# Fitting a nanobody to a Sulfurovum DUF4911 protein

The surface this nanobody covers is mostly helical, with a short loop and some strand residues alongside, and it mixes nonpolar side chains with polar and positively charged ones. It belongs to our target, a DUF4911 domain-containing protein from Sulfurovum.

Target sequence: MPLLKEGNTDYLVIEYKGEEYQRFIALMKHLFQTTGIAAYSIYQGRDKERIQVFIQVDRMPLSEAQKRLSMITEKLKSRLPKRWKTLPSTSLPEAYNIVTLPYQKL

Starting nanobody: QVQLQESGGGLVQAGGSLRLSCAASGYTDDIVAMGWYRQAPGKEREFVAAIIFFGIINYADSVKGRFTISRDNAKNTVYLQMNSLKPEDTAVYYCAAIALVGSGLATYWGQGTQVTVSS

Computed backbone of the complex, before any changes:
């Protein structure tokens, strides 16, 4: 699924891959439940340790999306092993800012 | 570890406006979201509005379109602009901060500020 349309995105995607995946799921659910956010989805890959969190946002440019994703991942990296990937990314051309189809919704 | 100080409550006539402020101090680098809850007499504390530090905002349906939450990241302060106030908005308003603690989250609460909306 392409994330960018004319250089903008309606989604922020955070991917965690690691043995602490259940803790990551619990942390993200806690955050969304406490803040009343309902416009999110959490998916698990065929590798059970690969978790993707999709957060629906007001449409924004790629550069703003990457800035916001960096803010959350910088805080999380000190607490969970460094196995983070975020989309969209300024290091990829627009056609390569794509999300792998989810395997299982959590 | 995180201290929250609310201000801006008071008495206002229906249709009026108030602006609440909440300043966070202490170990604020680990705050990932801030928000507002309220509790009317004889009722449970209910969600009003929240802002996640990467800019996602959510409102309770009962306040959407009337209240606006905003954050000054440099000051670790959140604001709640309350417009078109109604008597049913009368409550103690609590600021909350959600922070990373270890590999989990903790919620810190302010002392609350009274908002009273008269008919």
């Amino acid at each position: 699924m392409p994330l960018l349309k004319e250089g903008n995105t309606d989604y922020l995607v955070i991917e965690y891959k690691g043995e602490e995946y259940q803790r990551f799921i619990a942390l993200m659910k806690h955050l969304f439940q406490t803040t009343g956010i309902a416009a999110y989805s959490i998916y698990q890959g065929r590798d059970k340790e690969r978790i993707q969190v999709f957060i629906q946002v007001d449409r924004m440019p790629l550069s703003e999306a990457q800035k916001r994703l960096s803010m959350i991942t910088e805080k999380l990296k000190s607490r969970l092993p460094k196995r983070w990937k975020t989309l969209p990314s300024t290091s990829l051309p627009e056609a390569y800012n794509i999300v792998t189809l989810p395997y299982q919704k959590l | 570890q995180v201290q929250l100080q609310e201000s801006g409550g008071g008495l206002v006539q229906a249709g009026g406006s108030l602006r609440l402020s909440c300043a966070a101090s202490g170990y604020t680098d680990d705050i990932v979201a801030m928000g507002w809850y309220r509790q009317a007499p004889g009722k449970e504390r209910e969600f009003v509005a929240a802002i996640i530090f990467f800019g996602i905002i959510n409102y309770a349906d009962s306040v959407k379109g009337r209240f606006t939450i905003s954050r000054d990241n440099a000051k670790n302060t959140v604001y709640l602009q309350m417009n078109s106030l109604k008597p049913e908005d009368t409550a103690v308003y609590y600021c909350a901060a959600i922070a990373l603690v270890g590999s989990g989250l903790a919620t810190y609460w302010g002392q609350g500020t009274q908002v009273t909306v008269s008919s």

Every structure and binding outcome here is computed, with nothing measured. Residues are numbered sequentially along each chain, not by an antibody scheme. Each step changes the incumbent, the best binder so far, within its binding loops, CDR1 to CDR3.

## Step 1

Q: Binder Asp30 forms a salt bridge with target Arg79, while Ile52 rests on target Leu31, Thr35 and Ile37. What does Asp30Gly/Ile52Leu do?

A: Predicted binding is about the same, so the incumbent stays. Leucine keeps isoleucine's partners. The salt bridge goes, perhaps offset by a new backbone hydrogen bond from binder Ile31 to target Lys75.

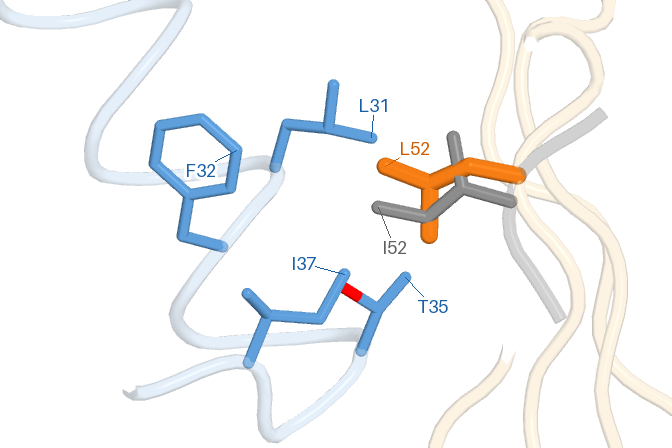
Ile52Leu beside target Leu31, Thr35 and Ile37, with the old side chain gray, the new one orange and the target blue. Dashes in these pictures mark polar contacts in a single prediction; the text follows the consensus of the predictions, so the two can differ.

## Step 2

Q: In CDR2, Phe54 touches target Ile55, Arg68 and Ile72, and Ile56 touches target Ile37, Ile55 and Val57. How does Phe54Trp/Ile56Leu fare?

A: The pair is expected to help and is carried forward. Trp54 meets target Leu31, Met71 and Ile72, while Leu56 keeps only target Ile37. The larger ring may cover the nonpolar helical surface better, but either change could be responsible.

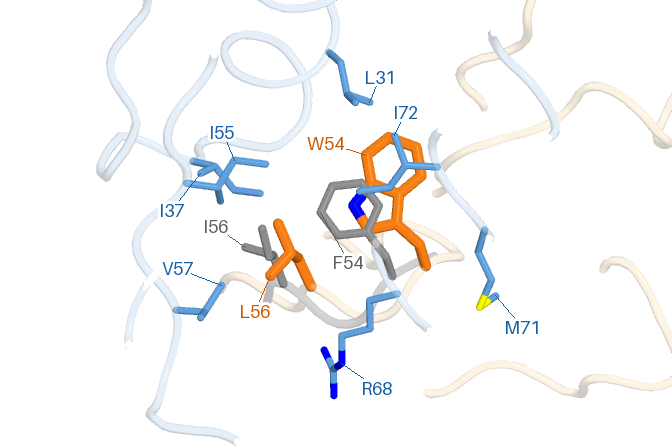
Phe54Trp/Ile56Leu with target Leu31, Ile37, Met71 and Ile72.

## Step 3

Q: Binder Ile52 still lies against target Leu31, Thr35 and Ile37. What about Ile52Leu alone?

A: It is expected to make little difference and is not kept. Binder Tyr37 gains contacts with target Gln33 and Thr34, but position 52 retains its neighbours, suggesting that either isomer fits.

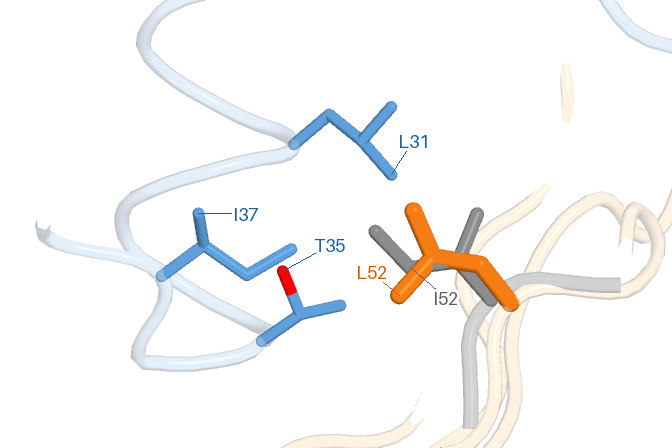
Ile52Leu against target Leu31, Thr35 and Ile37.

## Step 4

Q: Leu105 in CDR3 sits on a target helix at Leu27, His30 and Leu31. What follows from Leu105Trp?

A: The change is predicted to weaken binding. Tryptophan reaches the same residues, but binder Ser103 loses its hydrogen bond to target Arg23, and Trp54 gives up target Ile72 to binder Phe53. The extra bulk probably shifts the surrounding fit.

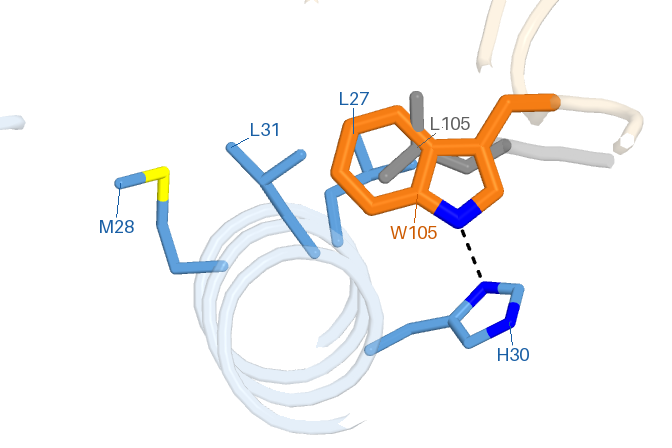
Leu105Trp with target Leu27, His30 and Leu31.

## Step 5

Q: Binder Leu56 contacts target Ile37, and Leu100 in CDR3 contacts target Lys75. Does Leu56Ile/Leu100Phe help or hurt?

A: It is expected to hurt. Yet Ile56 adds target Ile55, and Phe100 adds target Leu27, Leu76 and Arg79. The contacts do not explain this result: touching more need not mean fitting better.

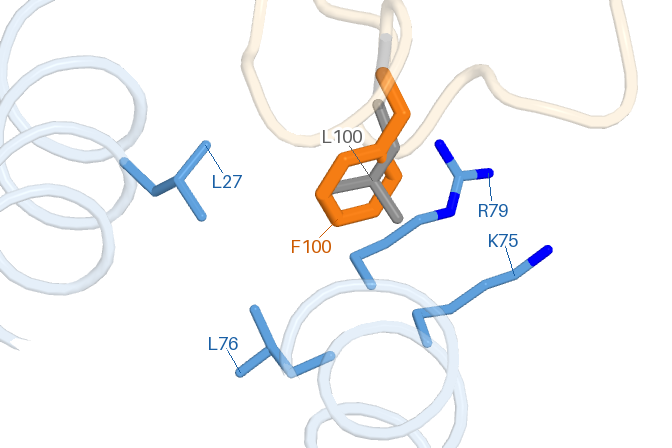
Leu100Phe among target Leu27, Lys75, Leu76 and Arg79.

## Step 6

Q: Return to binder Leu105, on target Leu27, His30 and Leu31. What happens with Leu105His?

A: Histidine is predicted to weaken binding. It trades target Leu31 for Ala26, and the hydrogen bond from binder Ser103 to target Arg23 disappears. A polar ring may suit this leucine-rich patch less well.

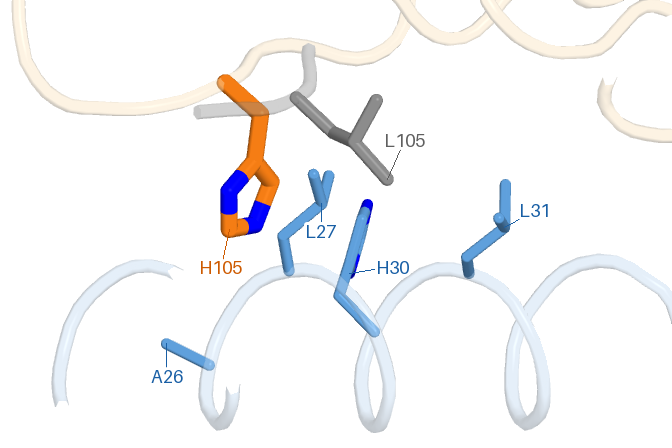
Leu105His beside target Ala26, Leu27, His30 and Leu31.

## Step 7

Q: With binder Leu56 on target Ile37 and Leu100 on target Lys75, what should we expect from Leu56Trp/Leu100Asp?

A: Together they are expected to hurt badly, and no reliable binding arrangement emerges. Tryptophan may crowd target Ile37, or aspartate may remove useful nonpolar contact despite the positive charges nearby.

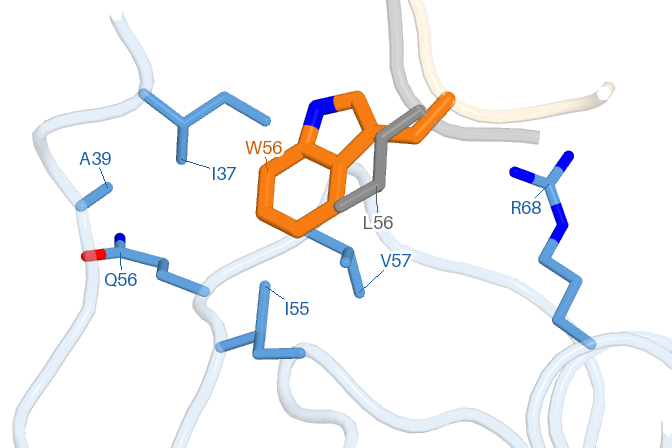
Leu56Trp, laid onto the incumbent's pose, near target Ile37, Ile55 and Val57.

## Step 8

Q: Binder Gly55 makes a backbone hydrogen bond to target Arg68, Asn58 bonds to the backbone of target Thr35 and Gly36, and Leu105 covers target Leu27, His30 and Leu31. What of Gly55Lys/Asn58Met/Leu105Val?

A: This is predicted to weaken binding greatly, leaving the nanobody's placement uncertain. Methionine cannot reproduce asparagine's side-chain hydrogen bonds, one plausible cause among three changes.

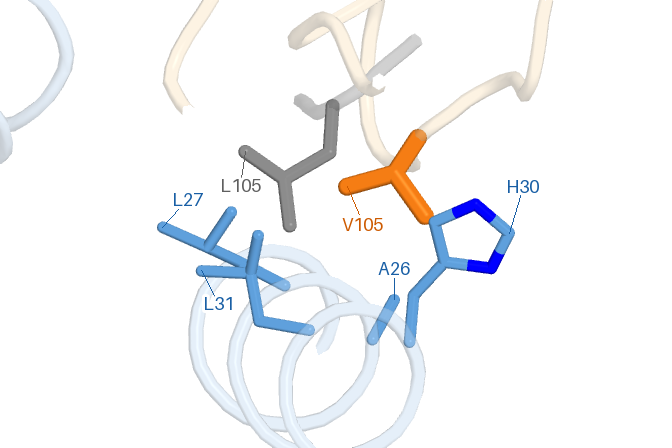
Leu105Val with target Leu27, His30 and Leu31.

## Step 9

Q: Binder Ile57 has no lasting target contact, Ser103 hydrogen-bonds to target Arg23, and Gly104 grazes target Leu27. Where does Ile57Thr/Ser103Asp/Gly104Leu lead?

A: The combination is expected to hurt. Asp103 gains a salt bridge with target Arg23, but neither Thr57 nor Leu104 settles on the target. Binder Leu56 leaves target Ile37, and binder Thr107 loses its hydrogen bond to target His30. Such losses may outweigh the charge pair.

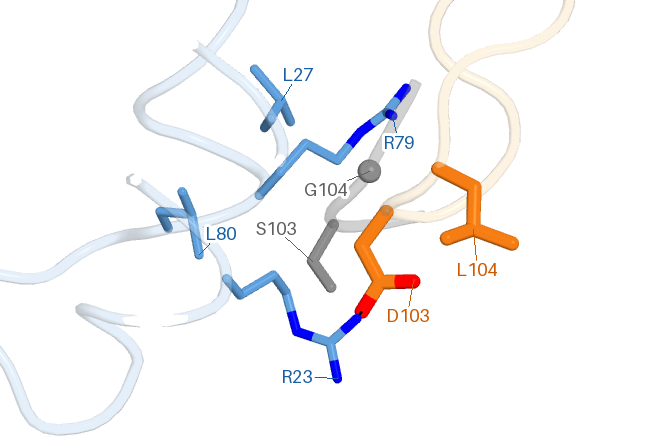
Ser103Asp/Gly104Leu near target Arg23, Leu27 and Arg79.

## Step 10

Q: Met34 in CDR1 makes no consistent contact with the target. What does Met34Arg do?

A: It is predicted to strengthen binding and joins the incumbent. Arginine also stays off the target, so the effect is presumably indirect. Binder Val32 gains target Lys75, and Phe53 gains target Met71 and Ile72, though some other contacts lapse.

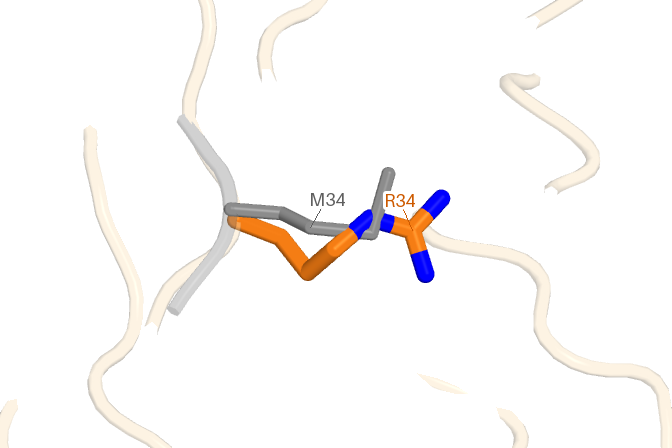
Met34Arg, with no target residue close enough to draw.

## Step 11

Q: Binder Asp30 pairs with target Arg79, Ala50 lies against target Thr35, and Gly55 now only brushes target Arg68. How does Asp30Trp/Ala50Gln/Gly55Trp fare?

A: These changes are expected to hurt severely, and the complex cannot be modelled with confidence. All three add bulk, so crowding is plausible, though we cannot say where.

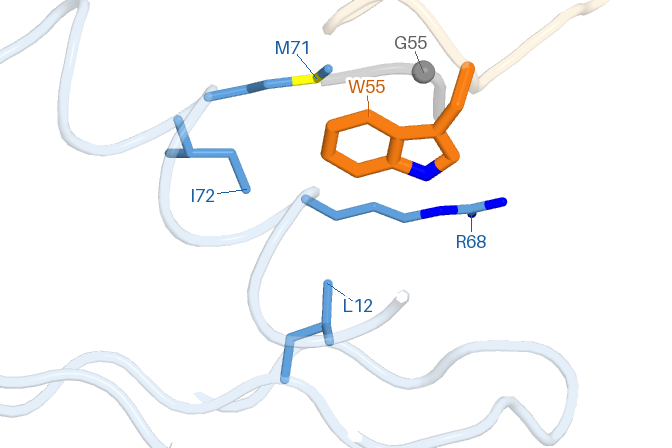
Gly55Trp near target Leu12, Arg68, Met71 and Ile72.

## Step 12

Q: Binder Ala33 skims target Leu31 and Thr35, while Trp54 now nestles among target Leu31, Phe32, Ile55, Arg68 and Ile72. What about Ala33Arg/Trp54Leu?

A: The pair is predicted to weaken binding sharply, with no dependable pose. Arginine may not fit alanine's space, or position 54 may need an aromatic ring.

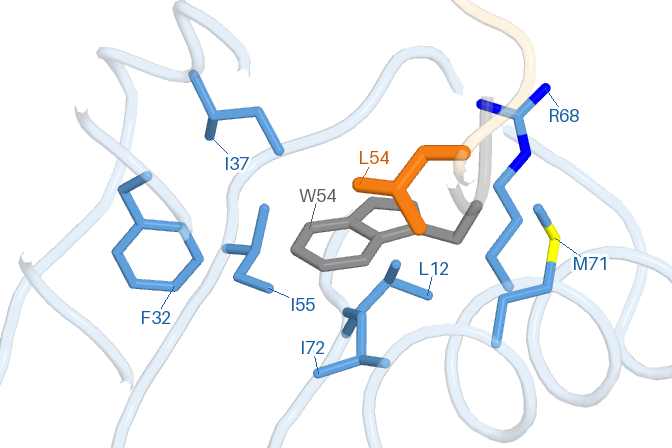
Trp54Leu among target Phe32, Ile55, Arg68 and Ile72.

## Step 13

Q: Binder Asp30 pairs with target Arg79, Phe53 covers target Met71, Ile72 and Lys75, and Leu105 meets target Leu27, His30 and Leu31. What comes of Asp30Leu/Phe53Pro/Leu105Tyr?

A: It is expected to hurt greatly, and no trustworthy complex results. Proline removes an aromatic face and may distort CDR2, while tyrosine puts another ring where rings have fared poorly.

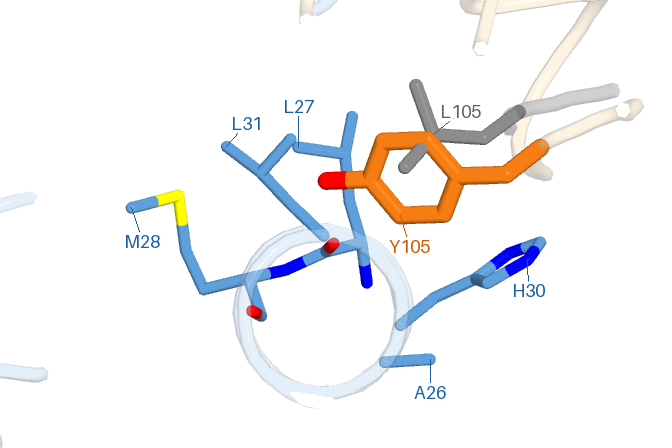
Leu105Tyr, laid onto the incumbent's pose, beside target Leu27, His30 and Leu31.

## Step 14

Q: Binder Ile52 touches target Leu31, Phe32, Thr35 and Ile37, Trp54 spans the patch from target Leu31 to Ile72, and Ser103 bonds to target Arg23. Does Ile52Leu/Trp54Phe/Ser103Tyr help or hurt?

A: It is expected to help, and all three changes carry forward. Leu52 keeps all but target Phe32, Phe54 meets target Leu12 and Ile72, and Tyr103 lies against target Arg23 and Arg79. Aromatic rings pair well with arginine, which may contribute, though tyrosine is not tested alone.

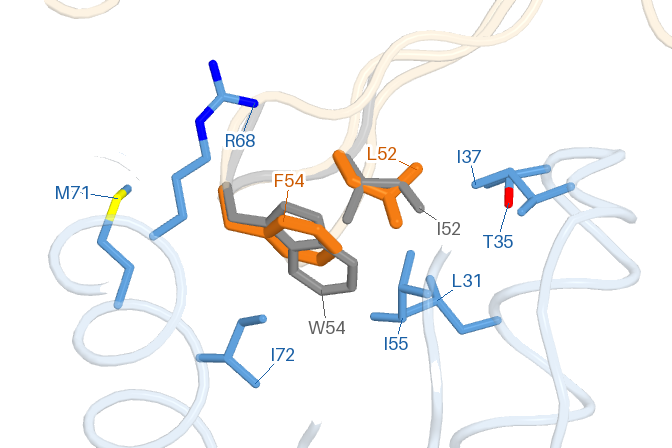
Ile52Leu/Trp54Phe with target Leu31, Thr35, Ile37 and Ile72.

## Step 15

Q: Binder Leu52 and Leu105 flank target Leu31, and Asn58 bonds to the backbone of target Thr35 and Gly36. What does Leu52Phe/Asn58Asp/Leu105Asn do?

A: The trio is predicted to weaken binding drastically, and its docking is unresolved. Aspartate cannot donate hydrogen bonds as asparagine does, Asn105 is polar, and Phe52 is bulkier. Any of these could matter.

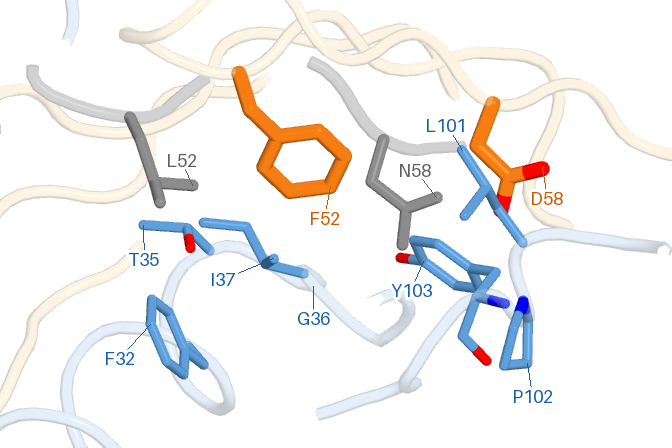
Leu52Phe/Asn58Asp near target Phe32, Thr35, Gly36 and Ile37.

## Step 16

Q: In CDR2, Leu52 contacts target Leu31, Thr35 and Ile37, Phe53 contacts target Met71, Ile72 and Lys75, and Leu56 contacts target Ile37. What about Leu52Asp/Phe53Thr/Leu56Ile?

A: This is expected to hurt badly, with no convincing bound structure. Burying a charge at 52 and losing the ring at 53 are the likeliest costs.

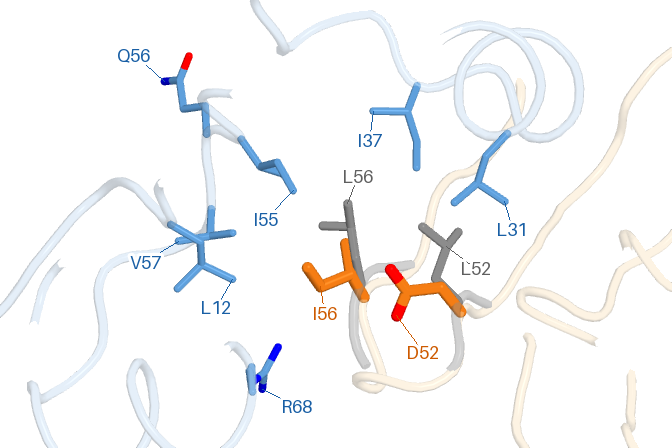
Leu52Asp/Leu56Ile, laid onto the incumbent's pose, near target Leu31, Ile37 and Ile55.

## Step 17

Q: Binder Leu56 rests on target Ile37, and Tyr103 on target Arg23 and Arg79. How does Leu56Lys/Tyr103Ser fare?

A: The changes are predicted to weaken binding greatly, leaving the pose in doubt. Serine serves at 103 in earlier incumbents, so suspicion falls on lysine's charge beside a nonpolar patch.

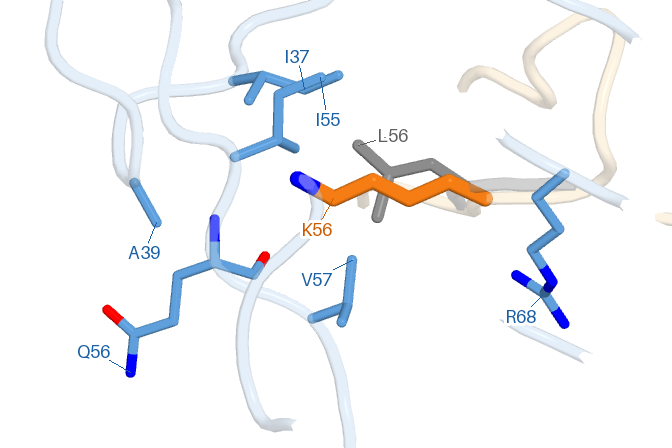
Leu56Lys, laid onto the incumbent's pose, near target Ile37, Ile55 and Val57.

## Step 18

Q: Binder Phe53 lies on target Met71, Ile72 and Lys75, and Tyr103 on target Arg23 and Arg79. What follows from Phe53Trp/Tyr103Asp?

A: The pair is predicted to strengthen binding and is kept. Trp53 retains those neighbours, adds target Leu31 and hydrogen-bonds to the backbone of target Met71. Asp103 forms a salt bridge with target Arg23, and binder Leu100 regains target Arg79. Both the larger ring and the charge pair may contribute.

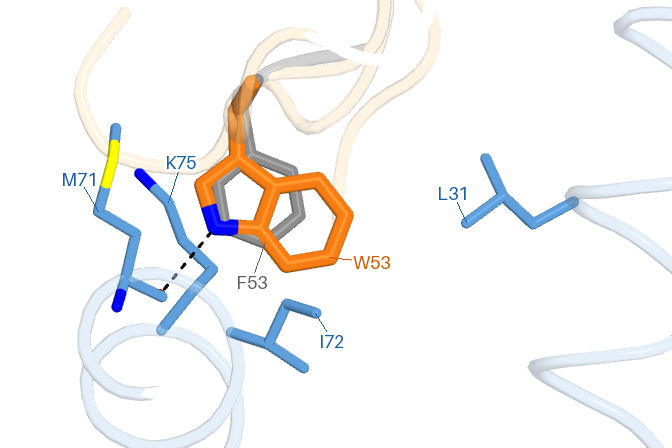
Phe53Trp against target Leu31, Met71, Ile72 and Lys75.

## What this target wants

The best design carries Met34Arg/Ile52Leu/Phe53Trp/Ile56Leu/Ser103Asp. Together these changes are predicted to strengthen binding greatly over the start, and the interface is modelled with confidence.

Final nanobody: QVQLQESGGGLVQAGGSLRLSCAASGYTDDIVARGWYRQAPGKEREFVAAILWFGLINYADSVKGRFTISRDNAKNTVYLQMNSLKPEDTAVYYCAAIALVGDGLATYWGQGTQVTVSS

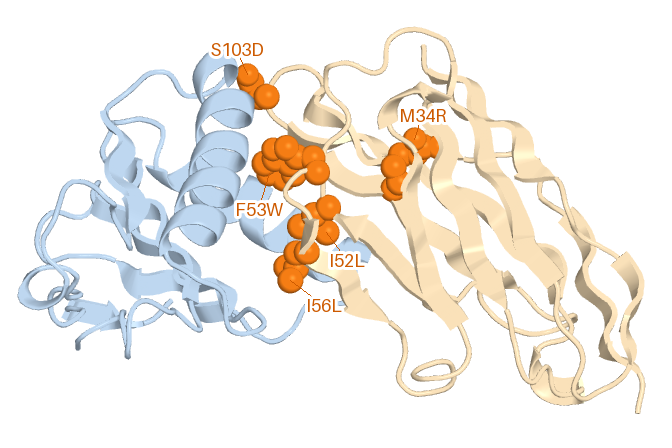
The final complex, with the target pale blue, the binder pale orange and side chains that differ from the start as orange spheres.

The predictions favor a nonpolar core built on CDR2: leucine or isoleucine at 52 against target Leu31, aromatic rings at 53 and 54 around target Ile72, and leucine at 56 on target Ile37. In CDR3 they favor leucines at 100 and 105, which share target Leu27.

Around that core, the favored design matches polar partners. Binder Tyr37 and Asn58 hydrogen-bond to the target backbone from Thr34 to Gly36, while binder Asp30 and Asp103 pair with target Arg79 and Arg23. Those salt bridges look negotiable, since glycine at 30 and serine or tyrosine at 103 also appear in designs that hold up. Arginine at binder position 34 is favored without direct contact.

The predictions argue most directly against tryptophan or histidine at binder position 105. With less certainty, because the changes come in groups, they also discourage charges at 52, 56 and 100, losing the rings at 53 and 54, replacing Asn58, and enlarging the small residues at 33, 50 and 55.